Q: How does a small protein hold on to a site made mostly of loops, where acidic side chains lie among nonpolar patches and exposed backbone? Charged groups are costly to strip of water unless they find partners. The target is an archaeal DNRLRE domain-containing protein, and the design is a 64-residue minibinder.

Target sequence: MKYLYAMAGMLMLLAGCAAAGSYTAEVDVDTYVSQSDANQSYADSPVLWAASEDGTATKIVYLSIINLFGTQSIFKPDQIESATLTLDAVDVKNGGKITAYFMHGAALDTMTWYDRADYDSSVSSSAVEVEDTGSYKFDVTDIVKKAVETCSDGCPYSIVLVAEDDAEVGFASSESDEGDKPQLKYETAE

Starting binder: QTYEEAYEIAMRAARRDPRYRRAVERVFSRDPDGRFRAFRWGRYLYVEYEYRGRRRYLVFPLAQ

Modelled complex:
């Protein structure tokens, strides 16, 4: 359980506290899939592309999240006060709306467009307008609540970014030399 | 746990799903001298590996 040991230092600083907590989740696989390169995996790409054309998503971003809720004493959705996904847009070929969605499970290192995982379109952030490079915050509270509801005992989940309005936006991945990697933070109620 | 032991555990967890089997092949063949750890957490099997100085996981749903 290396995640438990890696978090032990932070938890020991919070030892004995029954008050609200603040946590930074670890993003595992970050990748995207592309309709135009439908057999290609992008798990190693420094840039994660979200794009749409004529009302249809053509590139979709997947961020797998390591589930540590049980070790954080999080068992019920109403314990989640807020959750924010922060992304760094490093290349904007065309501006538009990006929305985050919940996905049960993890994206595979080898995933391509042809075998891309389904996501739950009923559980989402509000759409975020991306016009220029820079930092963007997605309110993913409902997504993280859904993740707690579906499994608090180590089940993986993912956040899926879907573009609209002919957007073509490149976000920094964990491989990026230029921008800040994806970061998910959530806060718990007392 | 050896490379070969972790590989067999991962392939067994992938069962007959070609997506998971392909992921295992890519991850293991990419680092034949790598350290891999397979362990269960909840209803899932995790296979921990290292890639470019970062820890990553293959995650398999266990049938039941």
């Amino acid at each position: 359980m290396k995640y438990l040991y890696a978090m032990a230092g932070m938890l020991m600083l919070l030892a004995g506290c029954a008050a609200a907590g603040s946590y930074t989740a670890e993003v595992d696989v970050d990748t995207y899939v592309s309709q135009s390169d439908a057999n290609q995996s992008y798990a190693d790409s420094p840039v994660l592309w979200a794009a749409s054309e004529d009302g249809t998503a053509t590139k979709i971003v997947y961020l797998s999240i390591i589930n540590l809720f049980g070790t954080q004493s999080i068992f019920k959705p109403d314990q989640i006060e807020s959750a924010t996904l922060t992304l760094d847009a490093v290349d904007v070929k065309n501006g538009g709306k990006i929305t985050a969605y919940f996905m049960h499970g993890a994206a595979l290192d080898t995933m391509t467009w042809y075998d891309r995982a389904d996501y739950d379109s009923s559980v989402s952030s509000s759409a975020v307008e991306v016009e220029d490079t820079g930092s963007y915050k997605f309110d993913v509270t409902d997504i993280v609540k859904k993740a707690v509801e579906t499994c608090s005992d180590g089940c993986p989940y993912s956040i899926v970014l879907v573009a609209e309005d002919d957007a073509e936006v490149g976000f920094a991945s964990s491989e990026s030399d230029e921008g800040d990697k994806p970061q998910l933070k959530y806060e718990t109620a007392e | 746990q050896t490379y070969e032991e972790a590989y067999e555990i991962a392939m067994r967890a992938a069962r007959r799903d070609p997506r998971y089997r392909r992921a295992v092949e890519r991850v293991f063949s990419r680092d034949p001298d790598g350290r891999f750890r397979a362990f269960r957490w909840g209803r899932y099997l995790y296979v921990e590996y290292e890639y470019r100085g970062r820890r990553r996981y293959l995650v398999f749903p266990l049938a039941q």

A: It has to match charge and shape together. Every structure and outcome here is computed, so each verdict rests on a prediction and not on a measurement. Each mutant is built from, and compared with, the best design so far, called the reference.

Q: The binder's Phe60, in strand 3, has no lasting contact with the target. Would Phe60→Ile strengthen the grip?

A: Yes, predicted binding strengthens greatly, and this mutant becomes the reference. Ile60 makes no consistent contact either, and the binder's Val27 stops resting against target Asp109, so the contacts do not explain the gain. Isoleucine's branched side chain favors strands, and it may suit the binder's own fold better.

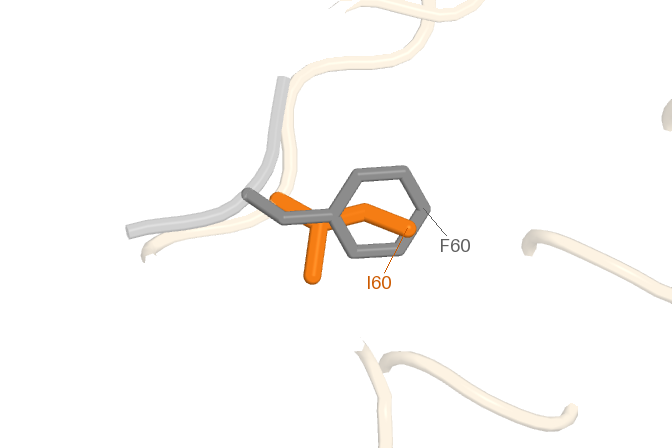
Phe60→Ile, with the old side chain gray and the new one orange; target residues, blue in the close-ups, are too distant to appear here. Only one of the repeated predictions is pictured each time, with dashes for its possible hydrogen bonds; the text goes by what most predictions agree on, which may be fewer bonds.

Q: Also in strand 3, Arg56 hydrogen bonds to the backbone of target Ala43 and forms salt bridges with the target's Asp44 and Glu175. Would Arg56→Lys compromise the hold?

A: Unlikely; the hold is predicted to tighten, and the change joins the reference. Lys56 trades those partners for a hydrogen bond to the backbone of target Asp28, while the binder's Trp41 gains one to target Asp153. Lysine keeps the positive charge on a smaller end group, which may fit more easily beside the target's backbone.

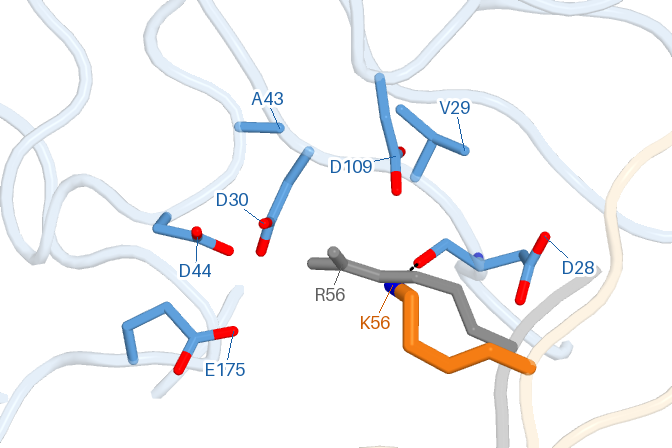
Arg56→Lys, with target residues including Asp28, Ala43, Asp44 and Glu175.

Q: Arg54, on the same strand, hydrogen bonds to target Ser174 and pairs with target Glu175. How does Arg54→Glu alter recognition?

A: Predicted recognition worsens sharply, so Arg54 stays. The mutant cannot be placed reliably on the target, leaving its contacts unknown. Reversing the charge probably replaces attraction to Glu175 with repulsion.

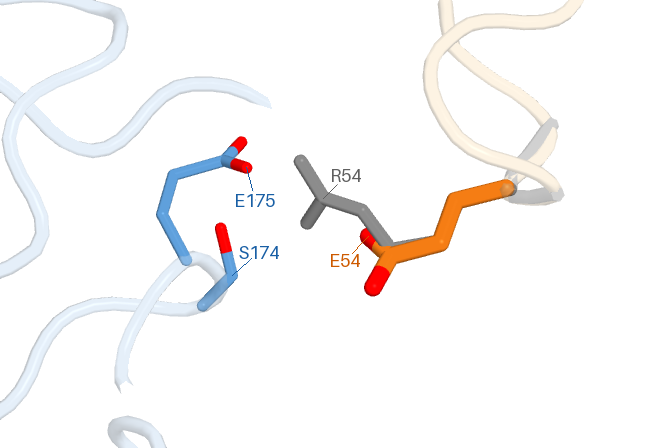
Arg54→Glu laid onto the reference pose, beside target Ser174 and Glu175.

Q: In the binder's helix 2, Ala23 rests against target Leu108. Would Ala23→Arg make it bind any differently from the reference?

A: Yes, it is expected to bind far more weakly, and the change is dropped. No trustworthy arrangement of the complex emerges. A positive charge might seem welcome near target Asp109, but arginine is probably too large for the space that alanine's methyl group fills.

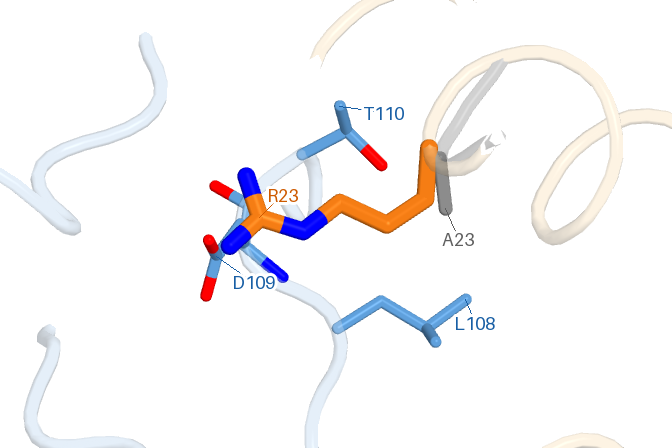
Ala23→Arg superimposed on the reference pose, with target Leu108, Asp109 and Thr110.

Q: Could Ala23→Leu, at that same contact with target Leu108, boost affinity?

A: No, computed affinity falls steeply, and alanine remains. Again the binding geometry is uncertain. Leucine is nonpolar and comfortable in helices, so its failure alongside arginine points to size: the helix probably lies too close to the target here to admit either.

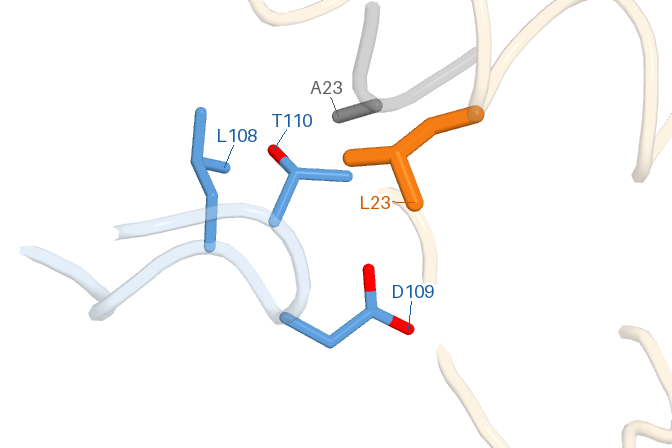
Ala23→Leu, with target Leu108, Asp109 and Thr110.

Q: Back at the binder's Arg54, the partner of target Ser174 and Glu175, would Arg54→Phe strengthen the grip?

A: No, the modelled grip is much weaker, and the reference stands. There is no dependable structure to read contacts from. Phenylalanine offers bulk without a charge or a side-chain hydrogen bond donor. Taken with glutamate, it suggests that losing arginine's polar interactions is costly even without added repulsion.

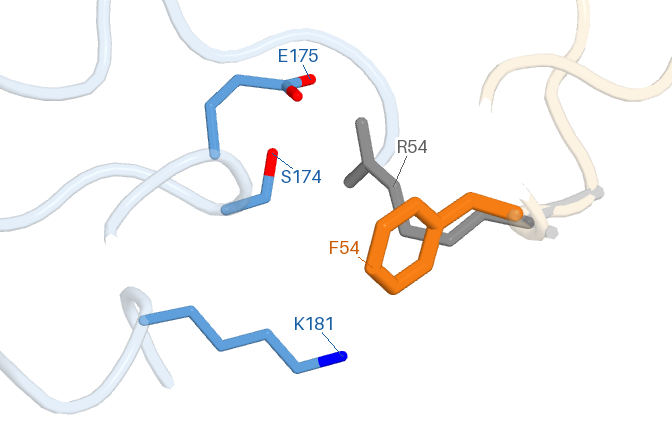
Arg54→Phe laid onto the reference pose, near target Ser174, Glu175 and Lys181.

Q: Arg30 in helix 2 forms salt bridges with target Asp44 and Asp109, while Arg43, in a binder loop, grazes target Asp153. Would Arg30→Pro/Arg43→Leu compromise the hold?

A: Yes, severely in the prediction, and neither change is kept. Pro30 has no regular partner, and Leu43 still only brushes Asp153. The binder's Arg26 loses target Asp44 and Thr110, and its Trp41 loses the hydrogen bond to Asp153. New contacts, Trp41 with target Thr71 and binder Lys56 with target Glu175, do not compensate. Proline removes a charge and may distort the helix, making it the likelier cause, though the two changes are not tested apart.

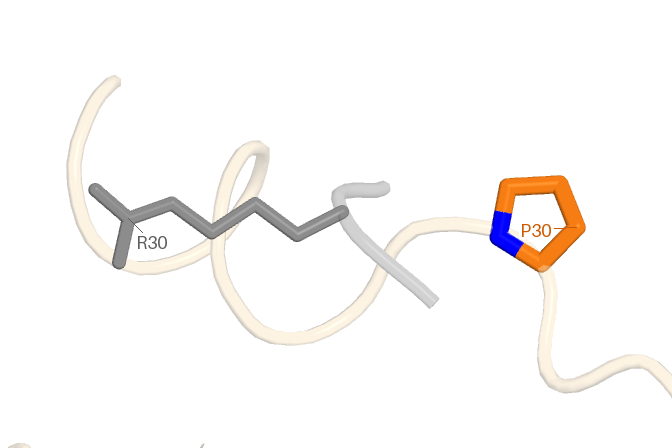
Arg30→Pro, with the earlier binder laid onto the new pose and no target residue near enough to draw.

Q: Tyr46, in the binder's strand 2, lies against target Gly154 and hydrogen bonds to its backbone. How does Tyr46→Leu alter recognition?

A: Recognition is predicted to become far worse, so tyrosine stays. Leu46 has no sustained contact with the target. The binder's Trp41 also parts from target Asp153, and its Arg22 loses a salt bridge to target Asp115. Glycine leaves backbone accessible to a flat ring and a hydroxyl, and leucine, which has neither, probably cannot secure that loop.

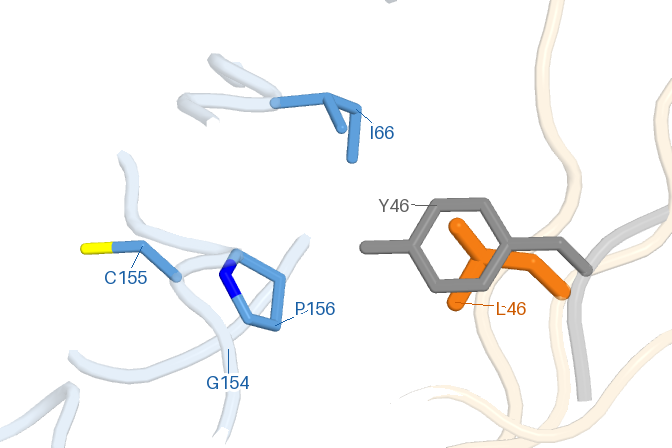
Tyr46→Leu, with target Ile66, Gly154, Cys155 and Pro156.

Q: Its strand neighbor Tyr44 covers the target's Gly154, Cys155 and Pro156. Would Tyr44→Arg make any difference to binding?

A: Yes, modelled binding is far weaker, and the reference is unchanged. Where this mutant would sit is unresolved. That stretch of the target is uncharged, and an aromatic ring plausibly fits against its proline and backbone better than a flexible, charged chain does.

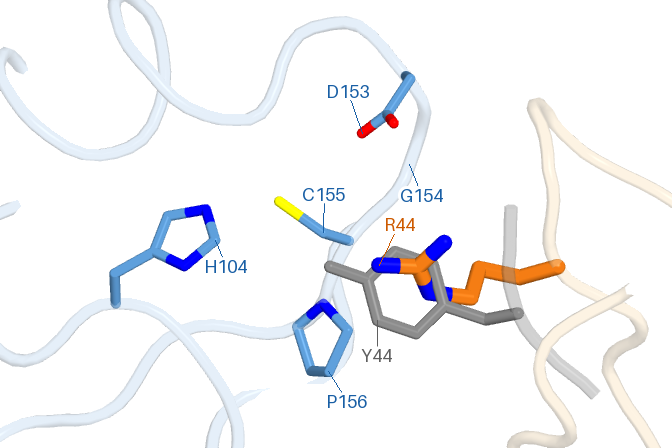
Tyr44→Arg, with target His104 and the loop from Asp153 to Pro156.

Q: Arg52, in a binder loop, makes a salt bridge to target Glu175. Could Arg52→Val raise affinity?

A: No, it is expected to reduce binding, and Arg52 is retained. Val52 finds no stable partner. Hydrogen bonds from binder Tyr51 to target Asp44 and from binder Trp41 to target Asp153 disappear, although binder Tyr46 now touches target Ile66. The likely cost is the loss of a long, positive side chain that can reach an acidic loop.

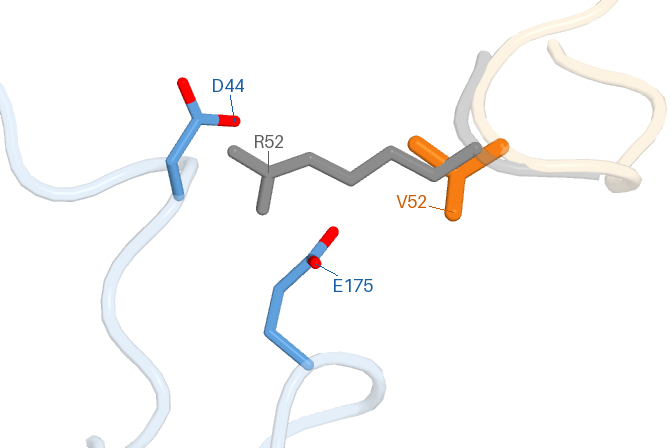
Arg52→Val, with target Asp44 and Glu175.

Q: Trp41, in the binder's strand 1, sits against target Ile66, Asp153 and Gly154, and hydrogen bonds to Asp153. Would Trp41→Gly strengthen the grip?

A: No, the predicted grip weakens, and the change is set aside. Gly41 makes only glancing contact with Asp153. Removing the side chain gives up packing, and glycine's flexibility may also loosen the strand.

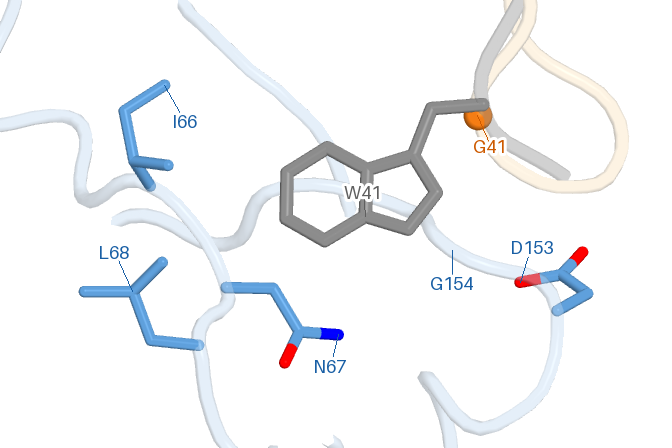
Trp41→Gly, with target residues including Ile66, Leu68, Asp153 and Gly154.

Q: With the same tryptophan contacts at stake, would Trp41→Val compromise the hold?

A: Unlikely; the computed hold stays about the same, and the reference keeps Trp41. Val41 lies against target Gly154, and the binder's Arg52 gains contact with target Asp44. Compared with glycine, this suggests that a modest, strand-favoring nonpolar side chain is enough, without the large ring or its hydrogen bond.

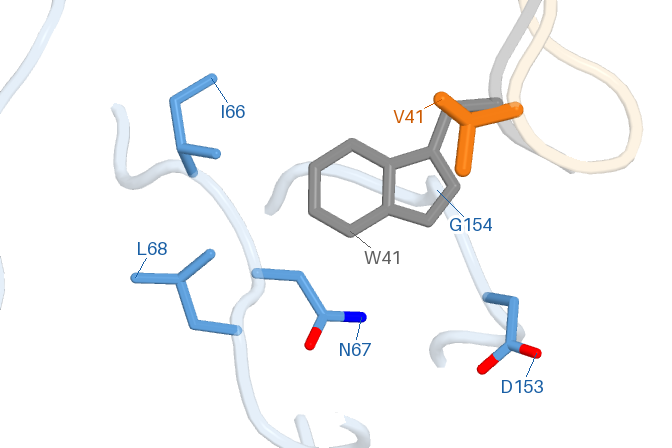
Trp41→Val, with target residues including Ile66, Leu68, Asp153 and Gly154.

Q: Arg26, in the binder's helix 2, pairs with target Asp44 and leans on target Thr110. How does Arg26→Pro alter recognition?

A: Modelled recognition deteriorates greatly, and proline is not carried forward. The prediction settles on no convincing complex. Besides removing arginine's side chain, proline lacks the backbone amide hydrogen that a helix uses, so it may disrupt this whole stretch of the interface.

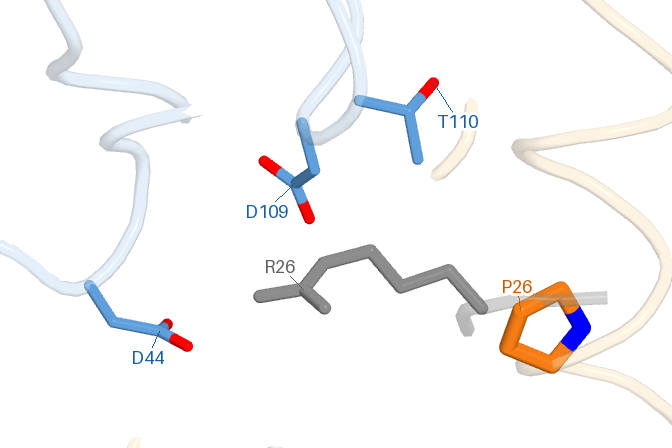
Arg26→Pro, with target Asp44, Asp109 and Thr110.

Q: Tyr3, in the binder's helix 1, has no persistent target contact, while Arg26 meets target Asp44 and Thr110. Would Tyr3→Arg/Arg26→His bind any differently from the reference?

A: Yes, it is predicted to bind more strongly, and both changes enter the reference. Arg3 has no regular partner, and His26 keeps the contact with Thr110 but not the salt bridge. The binder's Arg54 now nestles against target Ser174, its Lys56 exchanges the backbone of target Asp28 for a salt bridge with target Asp109, and its Trp41 loses the hydrogen bond to target Asp153.

The salt bridge at position 26 thus looks dispensable, which fits a backbone explanation for the proline result. Histidine may allow a better fit, or Arg3 may help the fold or the overall charge, but neither change can be credited alone.

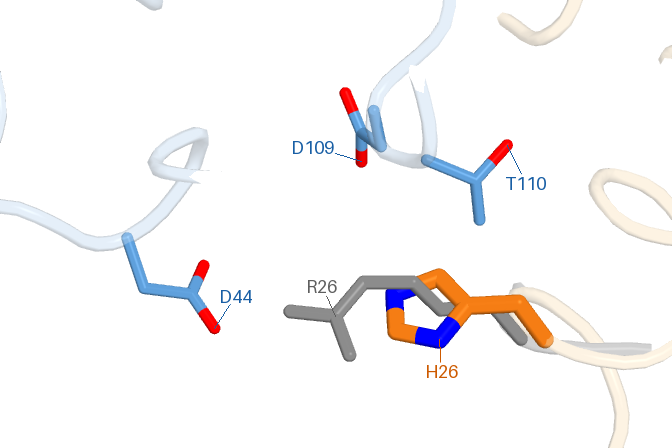
Arg26→His, with target Asp44, Asp109 and Thr110.

Q: In this reference, the binder's Arg54 lies against target Ser174 and hydrogen bonds both to it and to the backbone of target Asp28. Could Arg54→Glu boost affinity here?

A: No, predicted affinity drops sharply, and arginine stays. Glu54 only skims Ser174, and the binder's Lys56 leaves target Asp109 to return to the Asp28 backbone. Glutamate cannot donate arginine's hydrogen bonds and brings negative charge to an acidic region, which probably explains its poor showing in both backgrounds.

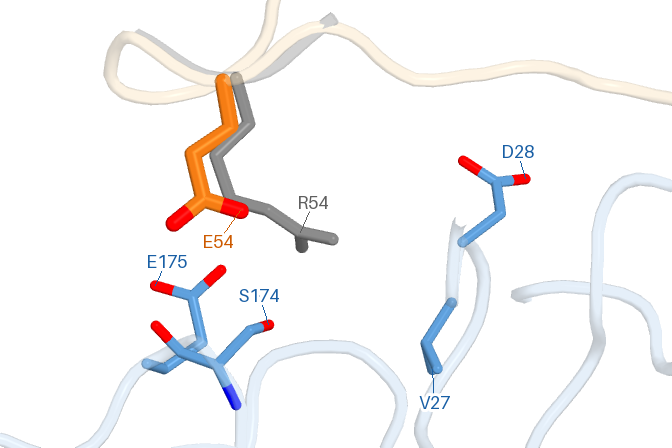
Arg54→Glu, with target Val27, Asp28, Ser174 and Glu175.

Q: Which design comes out best overall?

A: The one carrying Tyr3→Arg/Arg26→His/Arg56→Lys/Phe60→Ile. It is predicted to bind far better than the start, and its interface is modelled with confidence.

Its sequence: QTREEAYEIAMRAARRDPRYRRAVEHVFSRDPDGRFRAFRWGRYLYVEYEYRGRRKYLVIPLAQ

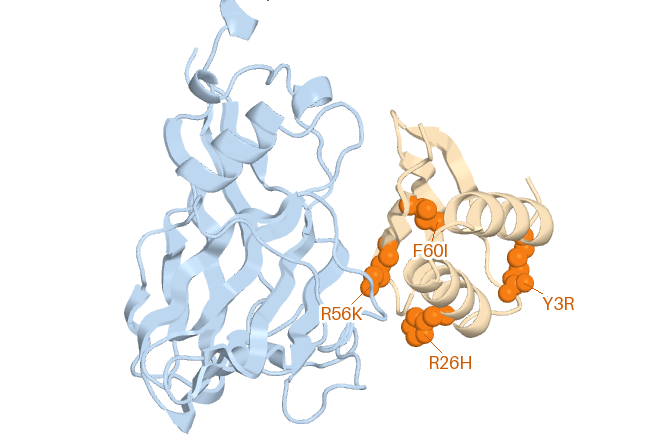
The whole final complex, with the target pale blue, the binder pale orange and the side chains that differ from the start as orange spheres.

Q: What does this target want from a binder?

A: The predictions favor positive side chains at particular places: binder Arg54 by target Ser174 and Asp28, Arg52 by target Glu175, and lysine over arginine at 56. Binder Arg30, facing target Asp44 and Asp109, probably belongs with them, though that evidence comes from a double change. They also favor tyrosines at binder positions 44 and 46 against the target's Gly154 to Pro156 loop, and a small alanine at 23 against target Leu108. Elsewhere on the binder, 41 accepts tryptophan or valine, 26 accepts histidine when Arg3 accompanies it, and 60, outside the contacts, does much better with isoleucine than phenylalanine.

The predictions argue against bulk at 23, proline in helix 2, glycine at 41, valine at 52, and an acidic or aromatic replacement at 54. They also discourage giving up either tyrosine, even for a positive charge at 44: acidic as the site is, its uncharged patches appear to need a close fit.